Q: A tryptophan sits on a strand of the target, a DUF402 domain-containing protein from Chloroflexota, with aromatic and charged residues nearby. How does an 82-residue helical minibinder fare against this surface?

The target sequence is: MTDFTVYKCDHEGHVVWQYDGVVLERGAHFVCLQATFNGRESDAGFVTFRKGDVFTEWFYTDRWYNVFRIEDGQNRQLKGWYCNITRPAVIEPASVRADDLALDVFVQPDGTVILLDEDEFDALDLPAADYQQAQHAVEAIRQRVTRRTAPFQDIQRP

The starting binder is: MRRRRAREEAFDRLVRQILAALRRGRFSSRIRIQLIFYLHRFPLSREQLESFLRYARRLLRRHPDHPGIRRVIALIEAALSR

Backbone model:
């Protein structure tokens, strides 16, 4: 299995996080990885992570966000989608990097959108164009959730 | 080796950013999820966890009534108690 590395960068482009994943699929504008949650049961409030949970992770070169679809590892129940608002990813043969803008969205299995809008995003001194793109990304996620378009096809509401 | 040193430097930047964000505000849902991912999604060394705990405890001493710092400490302690 060939290593593929994700580099999470801060809004200034400095790497603050890295991890390896298994490539499931590459498209013209994305890479899709699979990873497993291996830690102790951890409660984030609106979602609980358990050992064995499966993360399917899309990184996009043409969207200002990524998406982590989370499924229970034992019963395959969908837990939701965790989305980081980022500058568009740069994809290389063995790696991907993206600049995190400190704004996140959680989409519940029923399509409920929770904006994790914290002081951190508001305190960034982003260029106006980047700030605007981040806000547009949140709206783009809401629209894809409403339309159930990739990667939100599995929404469990009529 | 080079990859290991880069990971240590990145981890140090992450810790400083989390603690700075806590100084400015309360323990947020975003910080909680980031910590869950960083503490449990990657094989962090015991030394890195202990270093994070030392930084967090220093910050708590300067801000003893800050509930977010206490929650960060509890999460790190839970990760160390395996």
């Amino acid at each position: 299995m060939t290593d593929f590395t994700v580099y999470k960068c801060d809004h200034e482009g400095h790497v603050v996080w890295q991890y390896d994943g298994v490539v499931l699929e590459r498209g013209a504008h994305f890479v899709c990885l699979q990873a497993t949650f291996n830690g102790r049961e951890s409660d984030a409030g609106f979602v609980t992570f358990r050992k064995g949970d499966v993360f399917t992770e899309w990184f996009y070169t043409d969207r200002w966000y990524n998406v982590f679809r989370i499924e229970d590892g034992q019963n395959r129940q969908l837990k939701g989608w965790y989305c980081n608002i980022t500058r568009p990813a740069v994809i290389e043969p063995a790696s991907v990097r993206a600049d995190d803008l400190a704004l996140d969205v959680f989409v519940q299995p029923d399509g409920t959108v929770i904006l994790l809008d914290e002081d951190e995003f508001d305190a960034l001194d982003l260029p106006a164009a980047d700030y605007q793109q981040a806000q547009h990304a949140v709206e783009a996620i809401r629209q894809r959730v409403t339309r159930r378009t990739a990667p939100f096809q599995d929404i469990q509401r009529p | 080796m080079r990859r290991r040193r880069a990971r240590e430097e990145a981890f140090d930047r992450l810790v400083r950013q989390i603690l700075a964000a806590l100084r400015r505000g309360r323990f947020s849902s975003r910080i909680r999820i980031q910590l869950i991912f960083y503490l449990h999604r990657f094989p962090l060394s015991r030394e890195q966890l202990e270093s994070f705990l030392r930084y967090a405890r220093r910050l708590l001493r300067r801000h003893p009534d800050h509930p977010g710092i206490r929650r960060v400490i509890a999460l790190i302690e839970a990760a160390l108690s395996r």

A: Every structure and outcome here is computed, and none is measured. Each trial puts mutations into the template, meaning the best binder so far, and is judged against it.

Q: In the first trial, is Ala6→Thr + Arg30→Tyr predicted to impair binding?

A: Yes, severely, and no reliable pose emerges. The binder's Arg30, on helix 2, forms salt bridges with the target's Asp100, Asp104 and Glu120, while Ala6 has no steady contact. Losing a positive charge at this acidic patch is the likely cause, though the mutations are not separated.

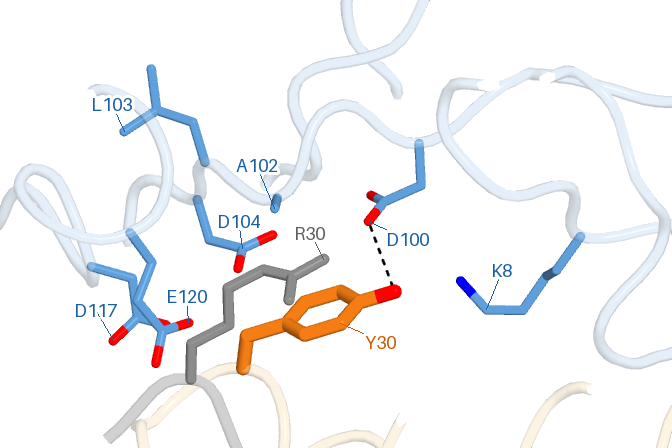
Arg30→Tyr near the target's Asp100, Asp104 and Glu120, with the old side chain gray, the new one orange and target residues blue. In every panel, a dashed line is a polar contact in that particular model; the text follows the consensus of the predictions, so the two can differ.

Q: Does Ala6→Leu + Ile33→Leu + Gln34→His strengthen the predicted hold?

A: No, it gets weaker, and the pose is uncertain. On helix 2, Ile33 rests against the target's Ala44, Phe46 and Tyr82, and Gln34 grazes its Lys8 and Asp100. Leucine's different branching may fit poorly, but any of the three could be responsible.

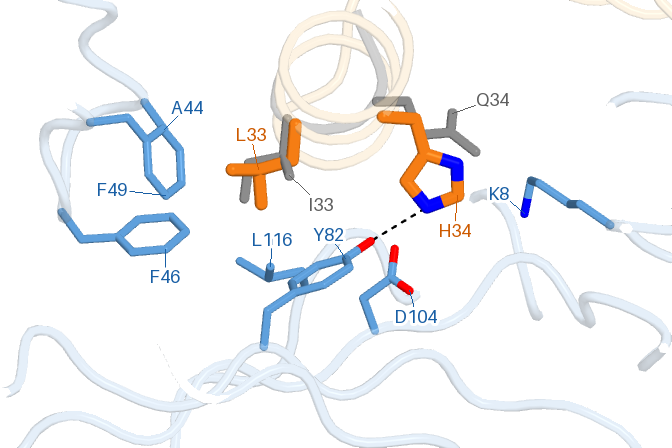
Ile33→Leu and Gln34→His near the target's Lys8, Phe46 and Tyr82.

Q: Does Arg13→Ile + Gln17→Asn weaken modelled binding?

A: Yes, and the binder has no dependable placement. From helix 1, Arg13 lies against the target's His14 and hydrogen-bonds to its Val15 backbone, while Gln17 bonds to its Asp10. Isoleucine's side chain cannot hydrogen-bond, and asparagine has less reach.

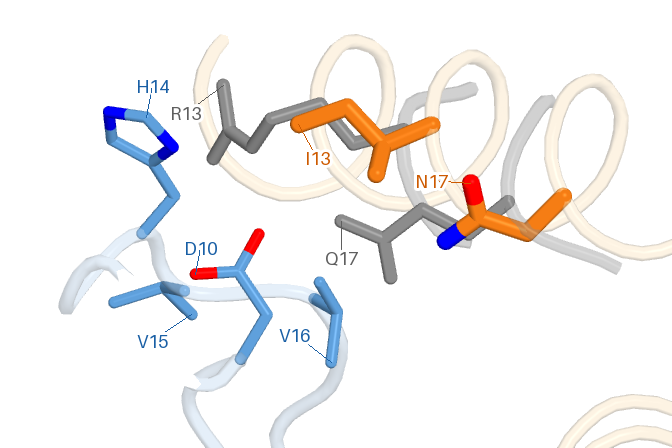
Arg13→Ile and Gln17→Asn beside the target's Asp10, His14 and Val15.

Q: Is Ser29→Asp + Phe42→Ser expected to impair binding?

A: No, predicted binding improves, and this becomes the template. Loop residue 42 still touches the target's Trp17 and Tyr19 as serine, and residue 29 stays peripheral. The binder's Leu14, Arg32 and Ile33 gain contacts with the target's Val16, Ala44 backbone and Phe49, respectively. Shedding a bulky ring may let the helices settle.

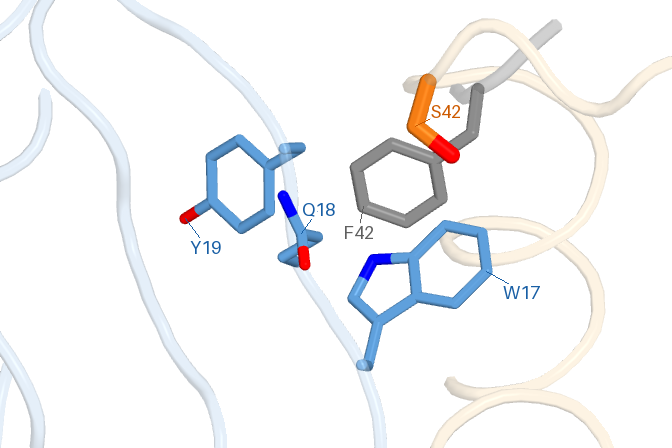
Phe42→Ser beside the target's Trp17 and Tyr19.

Q: Does the trial of Gln34→Leu + Ser81→Thr strengthen the computed hold?

A: No, it gets much weaker, with no trustworthy pose. In this template, Gln34 hydrogen-bonds to the target's Lys8, Tyr82, Asn84 and Asp104, a network leucine cannot join. That seems the larger loss, since threonine retains the hydroxyl that Ser81, on helix 4, offers the target's Arg40.

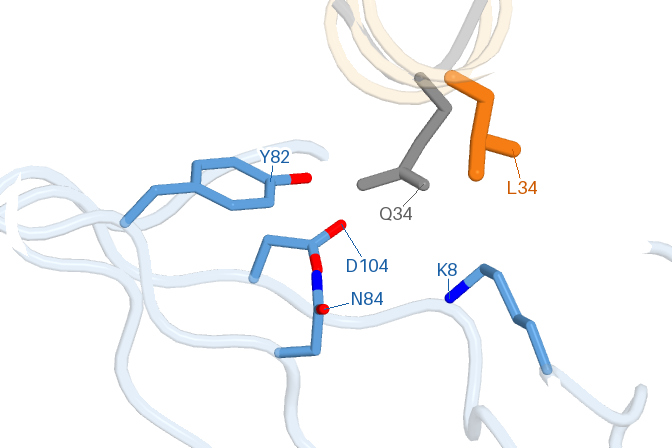
Gln34→Leu among the target's Lys8, Tyr82, Asn84 and Asp104.

Q: Does Arg30→Lys + Arg32→Lys weaken predicted binding?

A: Yes, it does. Lys30 keeps the salt bridges to the target's Asp100 and Asp104 but loses Glu120. Lys32 gives up hydrogen bonds to the target's Asp43 and Ala44 backbone, and the binder's Gln34 loses most of its network. Charge alone seems insufficient: arginine's broad tip can engage more partners at once.

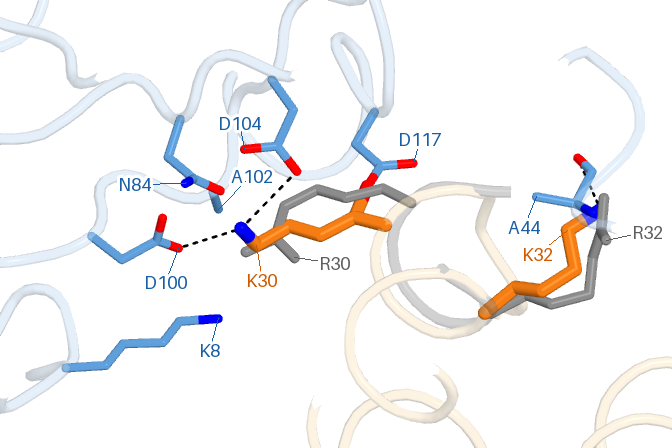
Arg30→Lys and Arg32→Lys near the target's Ala44, Asp100 and Asp104.

Q: Does Leu14→Thr + Arg32→Glu + Ile33→Glu impair binding in the model?

A: Yes, heavily, and the pose is unresolved. Leu14 normally covers the target's Val16 and Trp17, Arg32 bonds to its backbone, and Ile33 nestles among its Phe46, Phe49 and Tyr82. Burying glutamate among those rings is probably costly, though all three mutations remove useful chemistry.

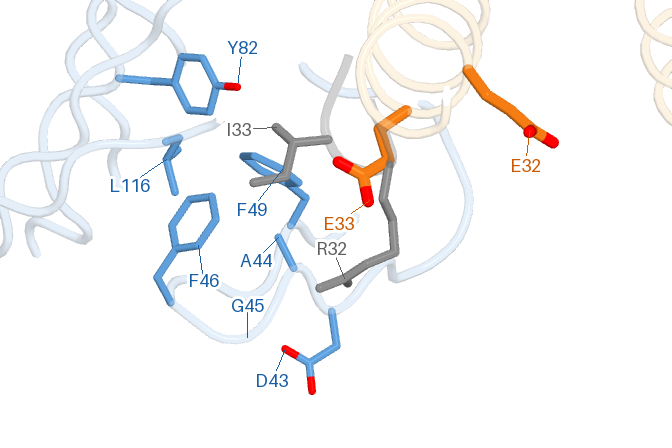
Ile33→Glu and Arg32→Glu near the target's Asp43, Phe46, Phe49 and Tyr82.

Q: Is Ala21→Ile + His40→Tyr predicted to strengthen the hold?

A: Yes, it does, and both enter the template. Ile21, on helix 1, reaches the target's Glu120, where alanine had no steady contact. Tyr40, on helix 2, keeps histidine's contacts with the target's Phe37 and Gly39, and the binder's Arg41 now meets the target's Trp17. Extra packing may explain the gain, but neither mutation is isolated.

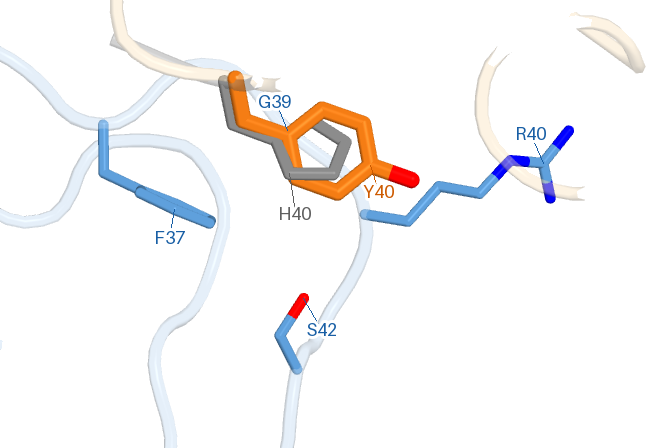
His40→Tyr beside the target's Phe37, Gly39 and Arg40.

Q: In the next trial, does Gln17→Asn + Ser42→Ala weaken computed binding?

A: Yes. Asn17 still bonds to the target's Asp10, but Ala42 loses serine's hydrogen bond to the target's Gln18 backbone. The binder's Gln34 also lets go of the target's Tyr82. The missing hydroxyl may matter, although Asn17 has now appeared in two poorer designs.

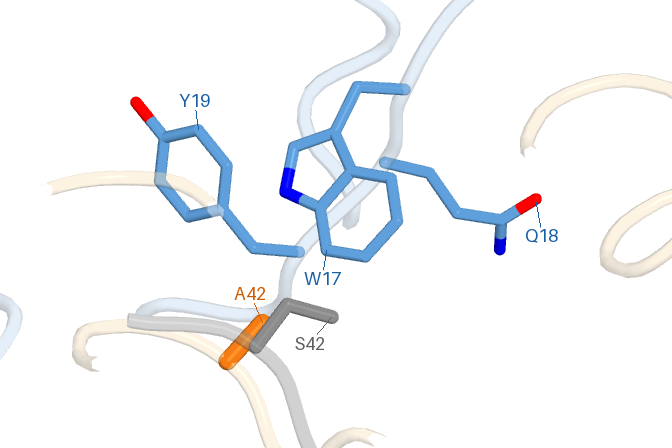
Ser42→Ala by the target's Trp17, Gln18 and Tyr19.

Q: Is Leu14→Phe expected to impair binding?

A: No, modelled binding improves, and Phe14 is carried forward. In this template, leucine touches only the target's Val16, whereas phenylalanine spans Val16 and Trp17. The binder's Phe37 also gains contact with that tryptophan, though its Tyr38 leaves the target's Lys8. This lone mutation earns the credit, probably by covering more hydrophobic surface.

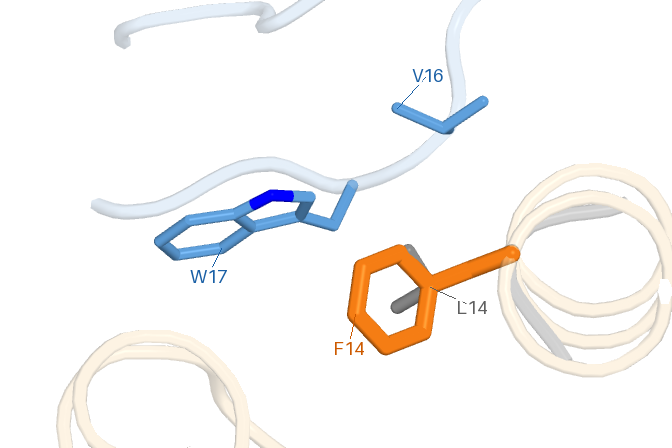
Leu14→Phe against the target's Val16 and Trp17.

Q: Does Ala10→Gly + Arg41→Met strengthen the predicted hold?

A: No, it gets weaker. Without alanine's methyl group, residue 10 on helix 1 only brushes the target's Val15 and Val16. Met41, on helix 2, keeps the target's Phe55 but loses arginine's contacts with Trp17 and Tyr19 and its salt bridge to Glu57. This trial cannot apportion the loss.

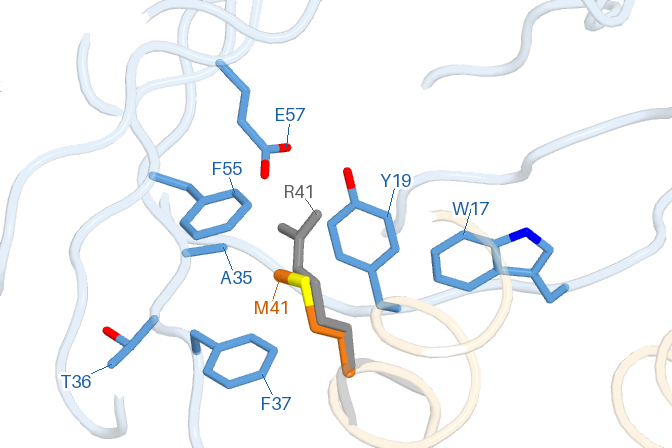
Arg41→Met near the target's Trp17, Tyr19, Phe55 and Glu57.

Q: Does Phe14→Val + Gln34→Asn weaken modelled binding?

A: Yes, greatly. Val14 still touches the target's Val16 and Trp17, but the binder's Ala10 and Gln17 lose their contacts. Asn34 bonds to the target's Lys8 and Asp104 while missing Tyr82 and Asn84. Both replacements may be too short to hold their helices in place.

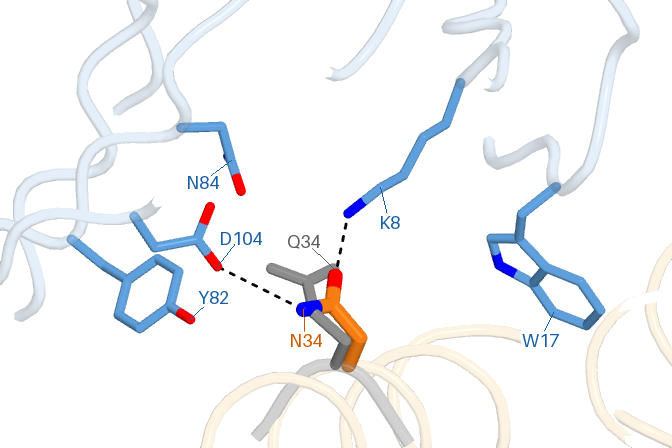
Gln34→Asn among the target's Lys8, Tyr82, Asn84 and Asp104.

Q: Is Arg41→Met + Ser51→Arg + Arg82→Gln predicted to impair binding?

A: No, it improves it, and all three join the template. Met41 lies against the target's Phe37 and Phe55, again without the salt bridge. Residue 51, on helix 3, has no steady contact either way. The binder's terminal Gln82 hydrogen-bonds to the backbone of the target's Asn38 and Arg40, which arginine only skimmed, perhaps repelled by the like charge. The bridge to the target's Glu57 therefore looks dispensable, casting suspicion on Gly10 in the earlier trial.

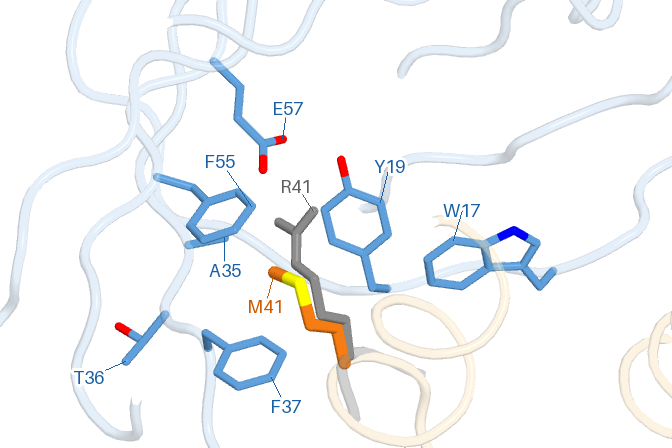
Arg41→Met near the target's Phe37, Phe55 and Glu57.

Q: Does Asp29→Asn + Ala78→Trp strengthen the computed hold?

A: No, it weakens. Asn29 settles against the target's Phe46, and Trp78, on helix 4, extends alanine's contact with the target's Arg40 to Glu41 and Ser42. The binder's Met41 trades the target's Phe37 for Tyr19. These mostly added contacts do not explain the decline.

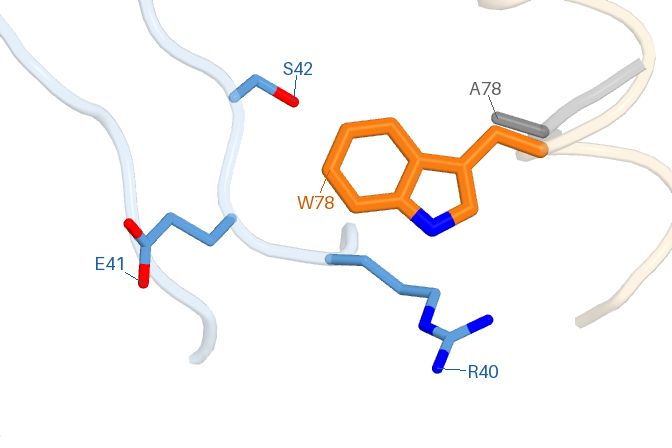
Ala78→Trp beside the target's Arg40, Glu41 and Ser42.

Q: Is Ala10→Gly + Tyr38→Val expected to weaken binding?

A: Yes, it is. Gly10 again makes only glancing contact with the target's Val15 and Val16. Val38 still touches the target's Trp17, but the binder's Phe14 no longer does. Glycine removes packing and tends to destabilize helices, which fits both its trials, though valine may contribute here.

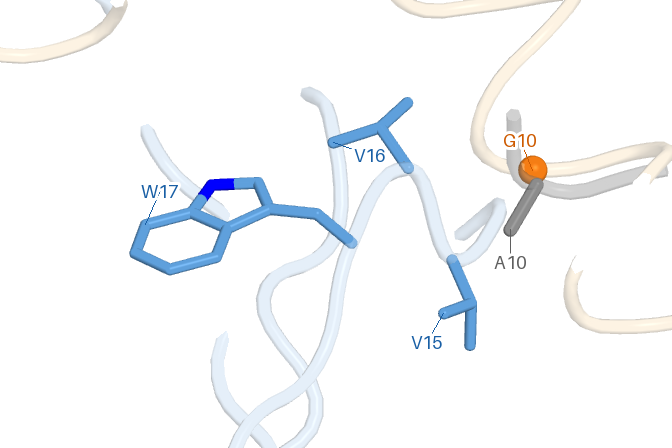
Ala10→Gly near the target's Val15, Val16 and Trp17.

Q: Does Asp29→Pro + Ile69→Ala impair predicted binding?

A: No, it stays about the same, and the template stands. Residue 29 only skirts the target's Leu116 and Asp117 in either form, and residue 69, on helix 4, has no steady contact. Proline is probably tolerated because it sits at the start of helix 2.

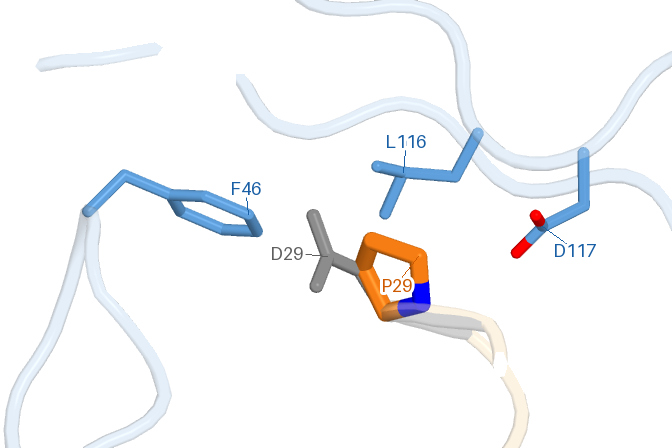
Asp29→Pro near the target's Phe46, Leu116 and Asp117.

Q: Does Ile33→Trp + Met41→Tyr strengthen the modelled hold?

A: No, it gets weaker. Trp33 keeps isoleucine's aromatic partners but loses the target's Ala44. Tyr41 leaves the target's Phe55, touching Tyr19, Ala35, Thr36 and Phe37. The binder's Gln34 loses its bonds to the target's Tyr82, Asn84 and Asp104, suggesting that the larger rings displace helix 2.

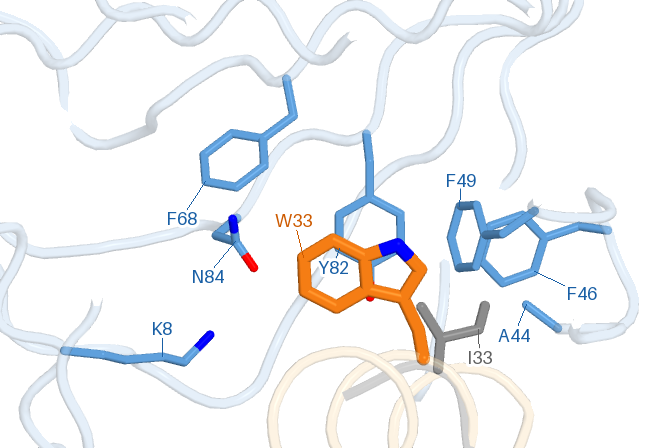
Ile33→Trp among the target's Phe46, Phe49 and Tyr82.

Q: Which design is best overall?

A: The template carrying Leu14→Phe + Ala21→Ile + Ser29→Asp + His40→Tyr + Arg41→Met + Phe42→Ser + Ser51→Arg + Arg82→Gln. It is predicted to bind far better than the start, with a confidently modelled interface.

Its sequence is: MRRRRAREEAFDRFVRQILAILRRGRFSDRIRIQLIFYLYMSPLSREQLERFLRYARRLLRRHPDHPGIRRVIALIEAALSQ

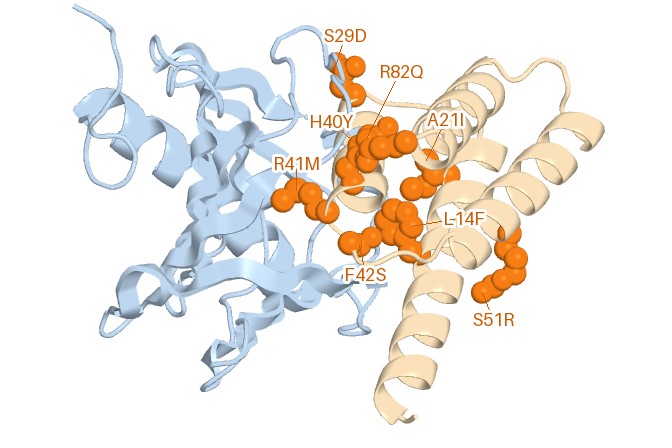
The final complex, with the target pale blue, the binder pale orange and side chains that differ from the start as orange spheres.

Q: What does this target want from a binder?

A: The predictions favor a helix 2 that pairs polar anchors with fitted hydrophobic groups. Arg30 serves the target's Asp100, Asp104 and Glu120, Arg32 bonds to its backbone, and Gln34 links its Lys8, Tyr82, Asn84 and Asp104. The binder's Ile33, Phe37, Tyr40 and Met41 cover the aromatic surface formed by the target's Phe37, Phe46, Phe49, Phe55 and Tyr82.

On helix 1, they favor Ala10 and an aromatic residue at 14 over the target's Val15, Val16 and Trp17, with Arg13 and Gln17 supplying hydrogen bonds. Small, polar Ser42 and neutral Gln82 suit the binder's loop and tail.

They argue against glycine at binder position 10, lysine at 30 and 32, charge or extra bulk at 33, and a shorter or nonpolar side chain at 34. Only Phe14 is supported by a single mutation, so the other preferences remain inferences from contacts and combined changes.